The starting design was a 63-residue minibinder that laid two helices against a largely helical face of its target, a lysozyme inhibitor LprI family protein from Rosenbergiella. All structures and binding effects described here were predicted, and none was measured.

Target sequence, possibly a single domain: AEDIMDKCSSKSLTNDTYSCFSEESAILKKQYEKSFKNLLKKIKSEKKFVTNFTVLNNDLFSSKKKWELWIDSECITEADVYEKDTGFYGSIYDMCIIKKYASRINYYNNFKFN

Starting binder: SEIERLEHEIRSLQRVLARAKEDARKNPNASPEAKARRASNVETAQFWLPLLQRELEQLRREQ

Predicted starting complex, target first:
């Protein structure tokens, strides 16, 4: 997260800083999707050691959907302190997304299931 | 205009920063969550204000 902040703040124009955060948040969302897929693969490969595989699998998909909706709402709330439909508004939202999704990637990477 | 955008964004951040400082003075024993939110608002302003102000200064110099 700190190197993203350093990278994006090094732009000479703030409109480029806004674009930088937008690009970085998109990259992180892709990494997040990969981390979720990797977790599902790991659980499936150890299926016989998982007490309730079908329930756990369904719970992970359900919690993922709910978490994404909640985080979108929370990051919109943070950005709504500022004028909508601006690059700055988008950046406050994207900075929130980056922080939250980085944390969730760690949650999936360290998830204990057996 | 870019100057108007930068001025508007700077004013918005300055208001958020002033409110955070005033809240800290009035509510020194606020909950940990409230203190964290105040600190986050200060951190946001400390990150963005120099960037916006530098660009605004540059544009004004070029007029």
């Amino acid at each position: 997260a700190e190197d993203i902040m350093d990278k994006c703040s090094s732009k000479s124009l703030t409109n480029d800083t806004y674009s930088c955060f937008s690009e970085e948040s998109a990259i992180l969302k892709k990494q997040y999707e990969k981390s979720f897929k990797n977790l599902l693969k790991k659980i499936k490969s150890e299926k016989k050691f998982v007490t309730n595989f079908t329930v756990l699998n369904n719970d992970l998909f359900s919690s993922k959907k709910k978490w994404e909706l909640w985080i979108d709402s929370e990051c919109i709330t943070e950005a709504d302190v500022y004028e909508k439909d601006t690059g700055f508004y988008g950046s406050i939202y994207d900075m929130c997304i980056i922080k939250k999704y980085a944390s969730r990637i760690n949650y999936y990477n360290n998830f204990k299931f057996n | 205009s870019e100057i108007e955008r930068l001025e508007h964004e700077i004013r918005s951040l300055q208001r958020v920063l002033a409110r955070a400082k005033e809240d800290a003075r009035k509510n020194p024993n606020a909950s940990p969550e409230a203190k964290a939110r105040r600190a986050s608002n200060v951190e946001t302003a400390q990150f963005w204000l120099p960037l916006l102000q530098r660009e605004l200064e540059q544009l004004r110099r070029e007029q």

On the binder's first helix, E2, R5, H8 and E9 formed hydrogen bonds, while S12, L13 and V16 lay against target Y82. On the second, F47 and W48 covered a hydrophobic patch around target F21 and M95, and L51, L52 and E55 met the stretch from target S9 to T14. Each mutant was built from, and compared with, the best design so far, termed the reference.

When L13->N and E55->Q were introduced, predicted binding was weakened. N13 hydrogen-bonded to target Y82 but gave up leucine's contact with target F88. Q55 kept the bond to the backbone of target T14 and lost the one to its side chain. Either loss could have contributed.

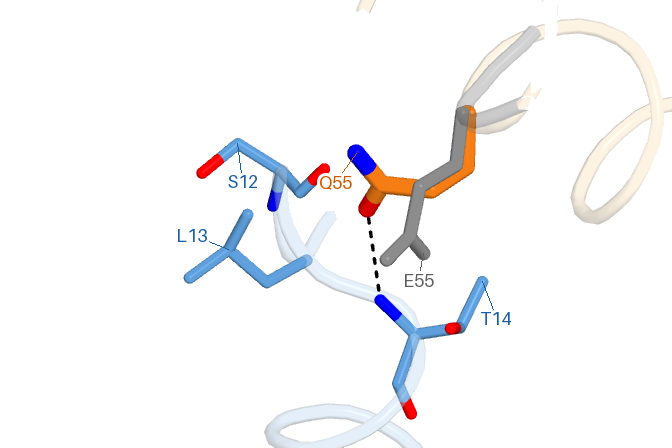
E55->Q beside target S12, L13 and T14, with the old side chain gray, the new one orange and target residues blue. Here and below, any dashes link polar atoms that lie close in one sampled model; the text goes by what most predictions agree on, which may be fewer bonds.

With R37->M and F47->K, computed affinity was neither raised nor lowered. R37 had only grazed target E78, and neither new residue held a steady contact. Surprisingly, the ring's packing against target M5, S9, F21 and M95 disappeared at no evident net cost. The starting design remained the reference.

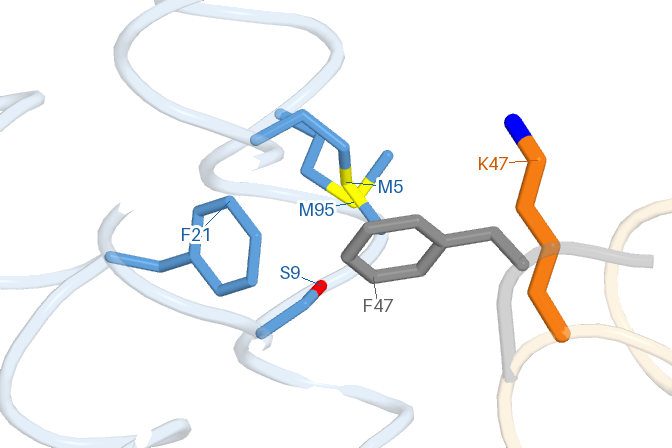
F47->K with target M5, S9, F21 and M95.

L6->R and L51->F likely made a far looser binder, and the mutant could not be placed with confidence. L6 had scarcely reached target T14, whereas L51 had rested on target S9. The added charge or the bulkier ring may have been unsuitable, but no contacts were available to decide.

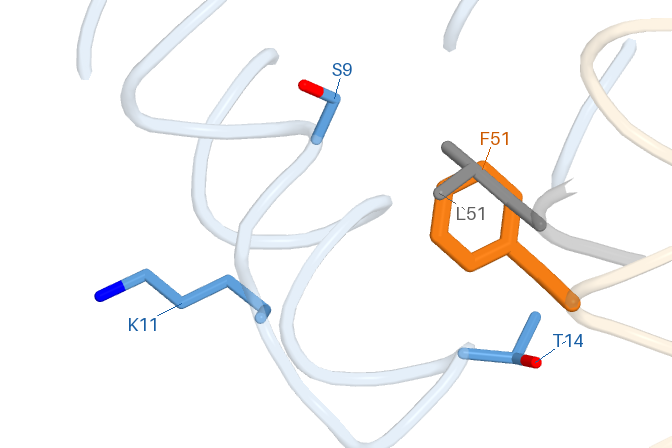
L51->F near target S9, K11 and T14.

Introducing H8->Y and L13->K greatly weakened predicted binding and left no reliable pose. H8 had hydrogen-bonded to target E83, and L13 had lain against target Y82 and F88. A charge in that aromatic setting was a plausible liability.

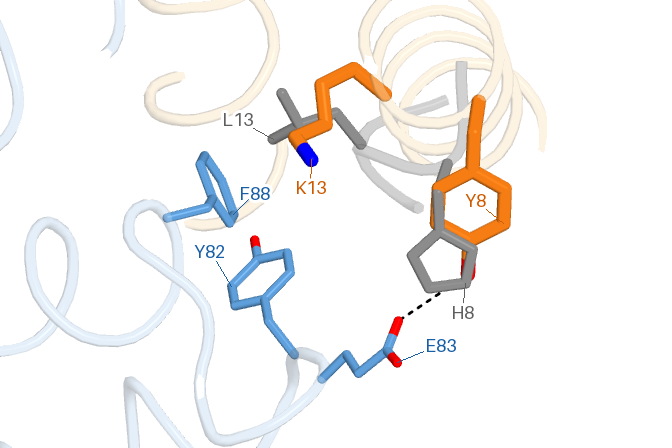
L13->K and H8->Y with target Y82, E83 and F88.

For W48->F with L52->R, computed affinity fell sharply, again without a dependable pose. W48 had occupied the patch lined by target Y18, F21, F88 and M95, and neighbouring L52 had touched target T14. The pair shrank one side chain and charged the other, and their effects could not be separated.

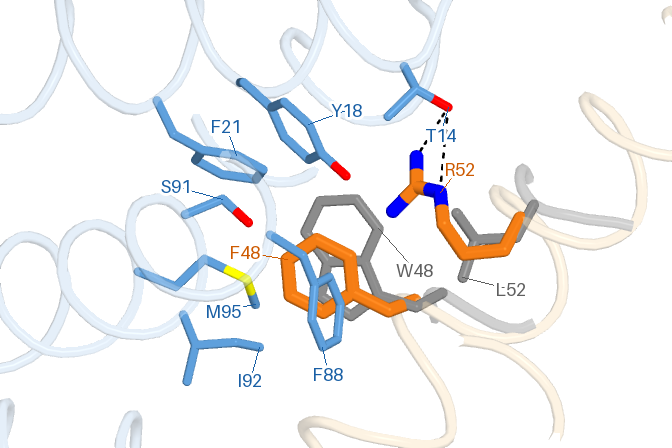
W48->F and L52->R among target T14, Y18, F21, F88, S91, I92 and M95.

E2->Y and L52->R likely made the binder much looser, and its position was uncertain. The glutamate that had bonded to target N15 was removed, but suspicion fell on R52, shared with the previous mutant. A long, charged side chain probably fitted poorly where leucine had met target T14.

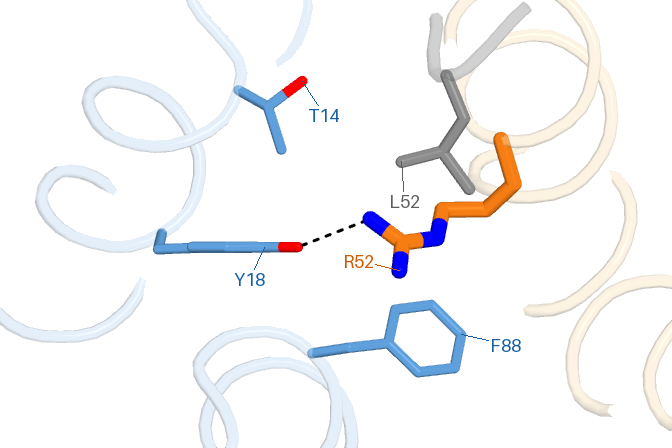
L52->R near target T14, Y18 and F88.

When V16->F and E55->D were introduced, predicted binding improved. Valine had touched only target Y82, whereas the larger ring also reached target V81, plausibly burying more nonpolar surface. D55 preserved the bonds to the backbone and side chain of target T14, and binder E9 gained a bond to the backbone of target G87. Neither replacement could be credited alone, and both entered the new reference.

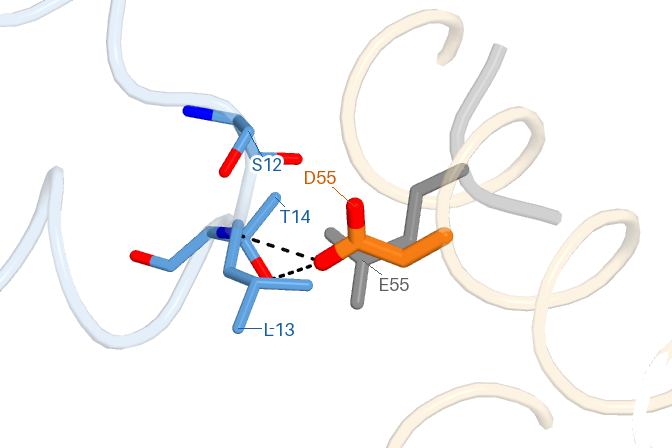
E55->D beside target S12, L13 and T14.

The pair E9->D and L52->M lowered computed affinity. M52 lay against target T14 and F88, as leucine had in the reference. D9 still bonded to the backbone of target G87 but no longer to target Y18, suggesting that glutamate's extra length was needed to bridge them.

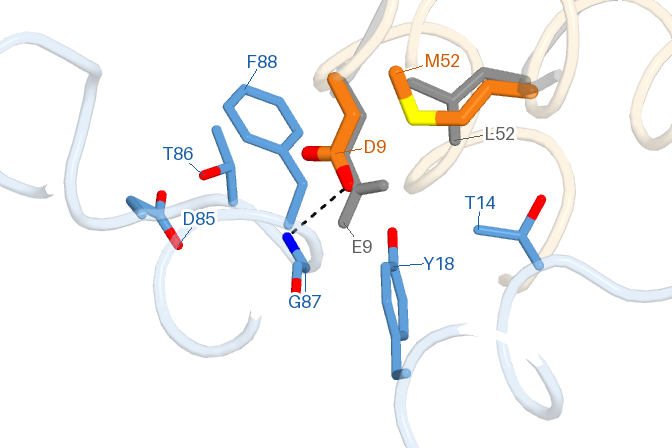
E9->D and L52->M with target T14, Y18, D85, T86, G87 and F88.

W48->F and D55->E likely made a tighter binder. F48 lost tryptophan's contact with target T17 but retained Y18, F21, F88, S91, I92 and M95, while the restored E55 kept the bonds to target T14. The contacts did not clearly explain the gain, although it further implicated R52 in the earlier loss with F48. This mutant became the reference, differing from the start only by F16 and F48.

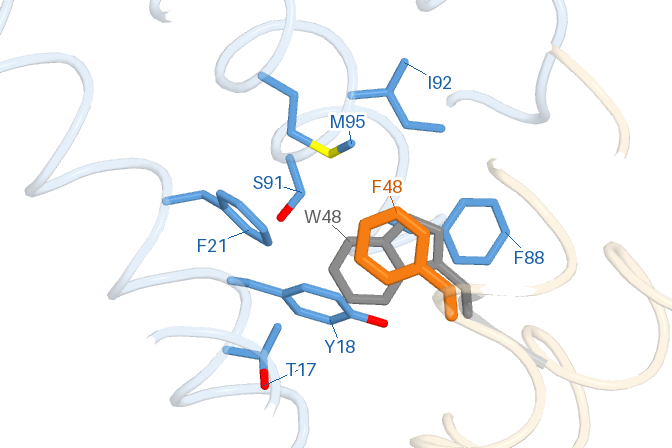
W48->F among target T17, Y18, F21, F88, S91, I92 and M95.

With L13->A and F48->L, predicted binding was weakened. A13 no longer reached target F88, and L48 kept only target Y18 and F88, withdrawing from F21, S91, I92 and M95. The smaller side chains appeared to leave the hydrophobic patch underfilled.

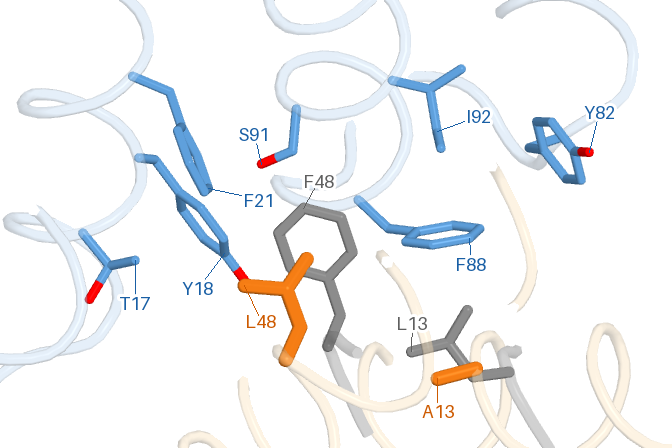
F48->L and L13->A with target T17, Y18, F21, Y82, F88, S91 and I92.

Computed affinity was lowered greatly by E9->G and S12->E. Glycine surrendered the bonds to target Y18 and G87, and it also tends to destabilize helices. S12 had hydrogen-bonded to target E83, whereas E12 brought a like charge close to it, probably adding repulsion.

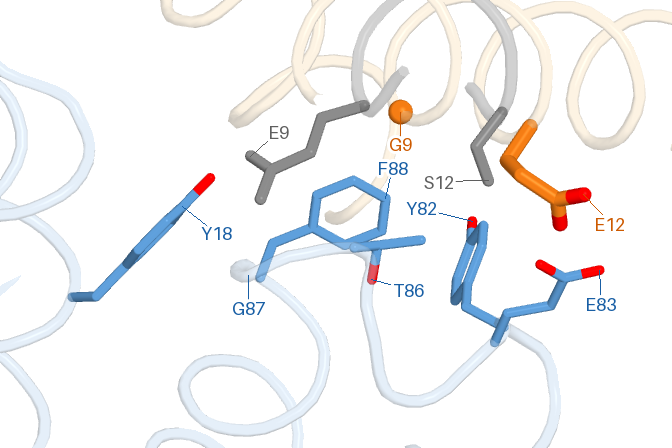
E9->G and S12->E with target Y18, Y82, E83, T86, G87 and F88.

R5->H and L13->E likely made a far looser binder, for which no trustworthy pose emerged. R5 had bonded to target T14, and L13 had rested on target F88. As with lysine earlier, a charge at position 13 seemed ill suited to its aromatic neighbour, although the shorter H5 may also have mattered.

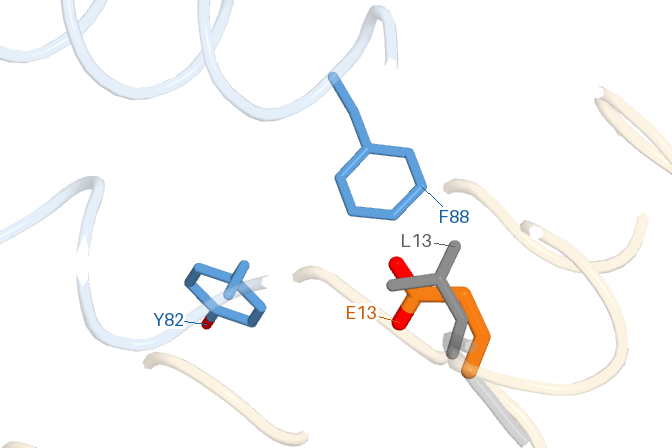
L13->E near target Y82 and F88, with the mutant laid onto the earlier design's pose.

When S12->K and F47->M were introduced, predicted binding was weakened. K12 touched target E83 without replacing serine's hydrogen bond, and binder R15 lost its salt bridge to that residue. M47 kept target M5 and F21, exchanging S9 for M95. Because position 47 had earlier tolerated lysine, the disturbance around target E83 was the likelier cause.

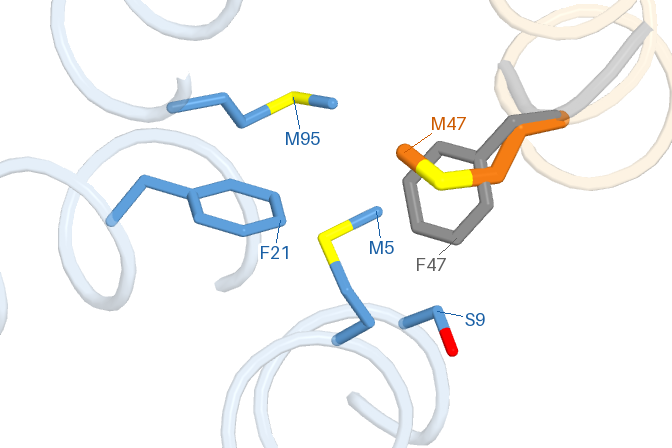
F47->M with target M5, S9, F21 and M95.

For F16->M with E55->P, computed affinity dropped steeply. M16 preserved the ring's contacts with target V81 and Y82. Proline, however, abolished the hydrogen bonds to target T14 and may have distorted the second helix, making it the more probable culprit.

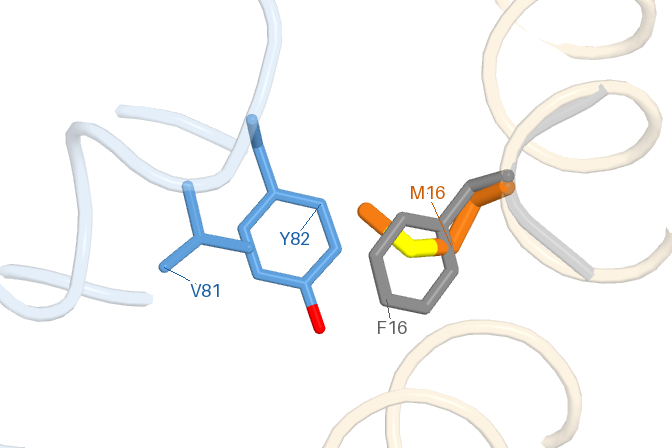
F16->M against target V81 and Y82.

L13->A and L51->A likely loosened binding. This time A13 still touched target F88, but A51 lost target S9 and only brushed T14. Trimming both leucines presumably reduced the surface buried at the interface.

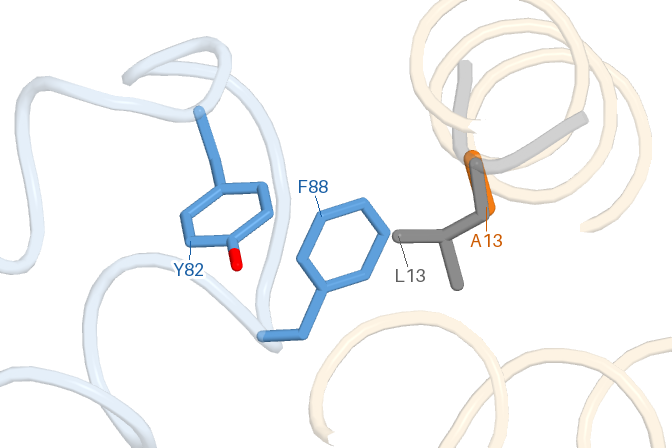
L13->A near target Y82 and F88.

Introducing R5->E and L51->Q greatly weakened predicted binding. The charge reversal removed the bond to target T14 and left E5 without a stable partner, and binder E2 lost target N15. Q51 left target S9 and hydrogen-bonded to target T17 and the backbone of K11, but these new bonds evidently did not compensate.

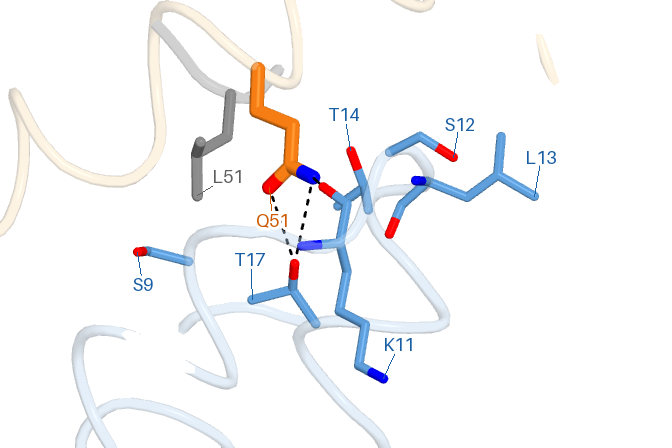
L51->Q with target S9, K11, S12, L13, T14 and T17.

H8->K together with L13->W lowered computed affinity. K8 traded histidine's bond to the backbone of target D85 for a salt bridge with target E83. W13 extended beyond target F88 to S91 and I92 and bonded to Y18. The binder shifted, however, and its E9 lost target T86 and F88, suggesting that tryptophan was too large for the original arrangement.

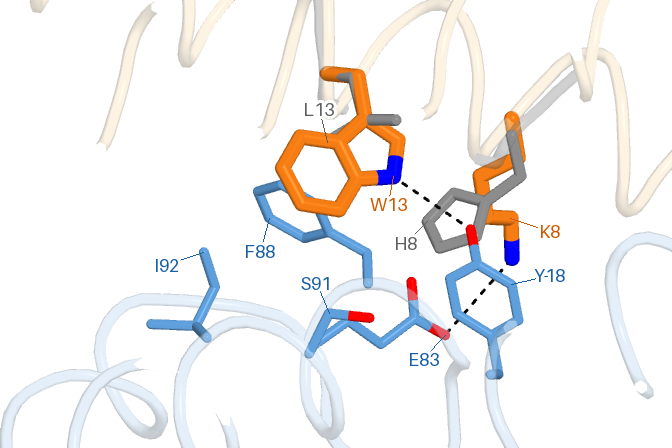
L13->W and H8->K with target Y18, E83, F88, S91 and I92, with the old binder laid onto the new pose.

L52->M and E55->V likely made the binder much looser. Methionine again reproduced leucine's contacts. Valine touched target L13 and T14 but could not hydrogen-bond through its side chain, which, as with proline, pointed to the importance of the polar link to target T14.

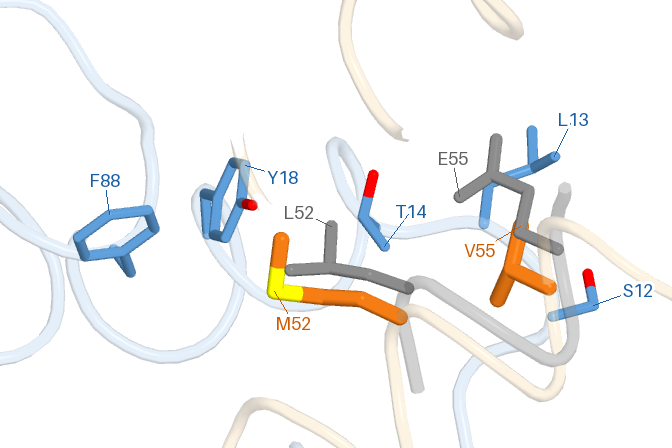
E55->V and L52->M with target S12, L13, T14, Y18 and F88.

When E9->S and A45->Q were introduced, predicted binding was greatly weakened and the pose became unreliable. Serine was probably too short to span target Y18 and G87, consistent with the other replacements at position 9. Crowding by Q45, where alanine had just grazed target Y82, could not be excluded.

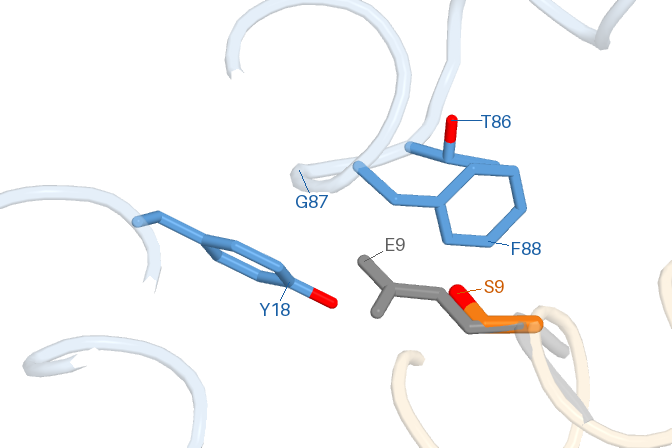
E9->S near target Y18, T86, G87 and F88, with the mutant laid onto the earlier design's pose.

The best design overall therefore carried V16->F and W48->F, with glutamate restored at position 55. It was predicted to bind far better than the starting design, through a confidently modelled interface.

Final binder: SEIERLEHEIRSLQRFLARAKEDARKNPNASPEAKARRASNVETAQFFLPLLQRELEQLRREQ

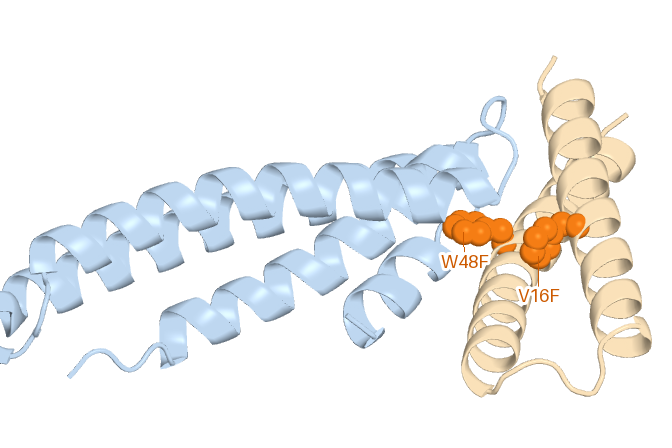
The final complex, with the target pale blue, the binder pale orange and side chains that differ from the start as orange spheres.

Since replacements were tested in pairs, the preferences at individual positions remained inferences. The predictions favored a hydrophobic centre, with binder F48 in the patch formed by target Y18, F21, F88, I92 and M95, F16 against target V81 and Y82, and leucines at 13, 51 and 52. Position 47 appeared more forgiving. Around this centre they favored specific polar partners: a full-length glutamate at 9 for target Y18 and G87, a carboxylate at 55 and arginine at 5 for target T14, and serine at 12 beside target E83. They argued against charges at 13 or 52, an acid facing target E83, a much smaller or larger residue at 13, leucine at 48, a shorter side chain at 9, and any residue at 55 that gave up a hydrogen bond to target T14.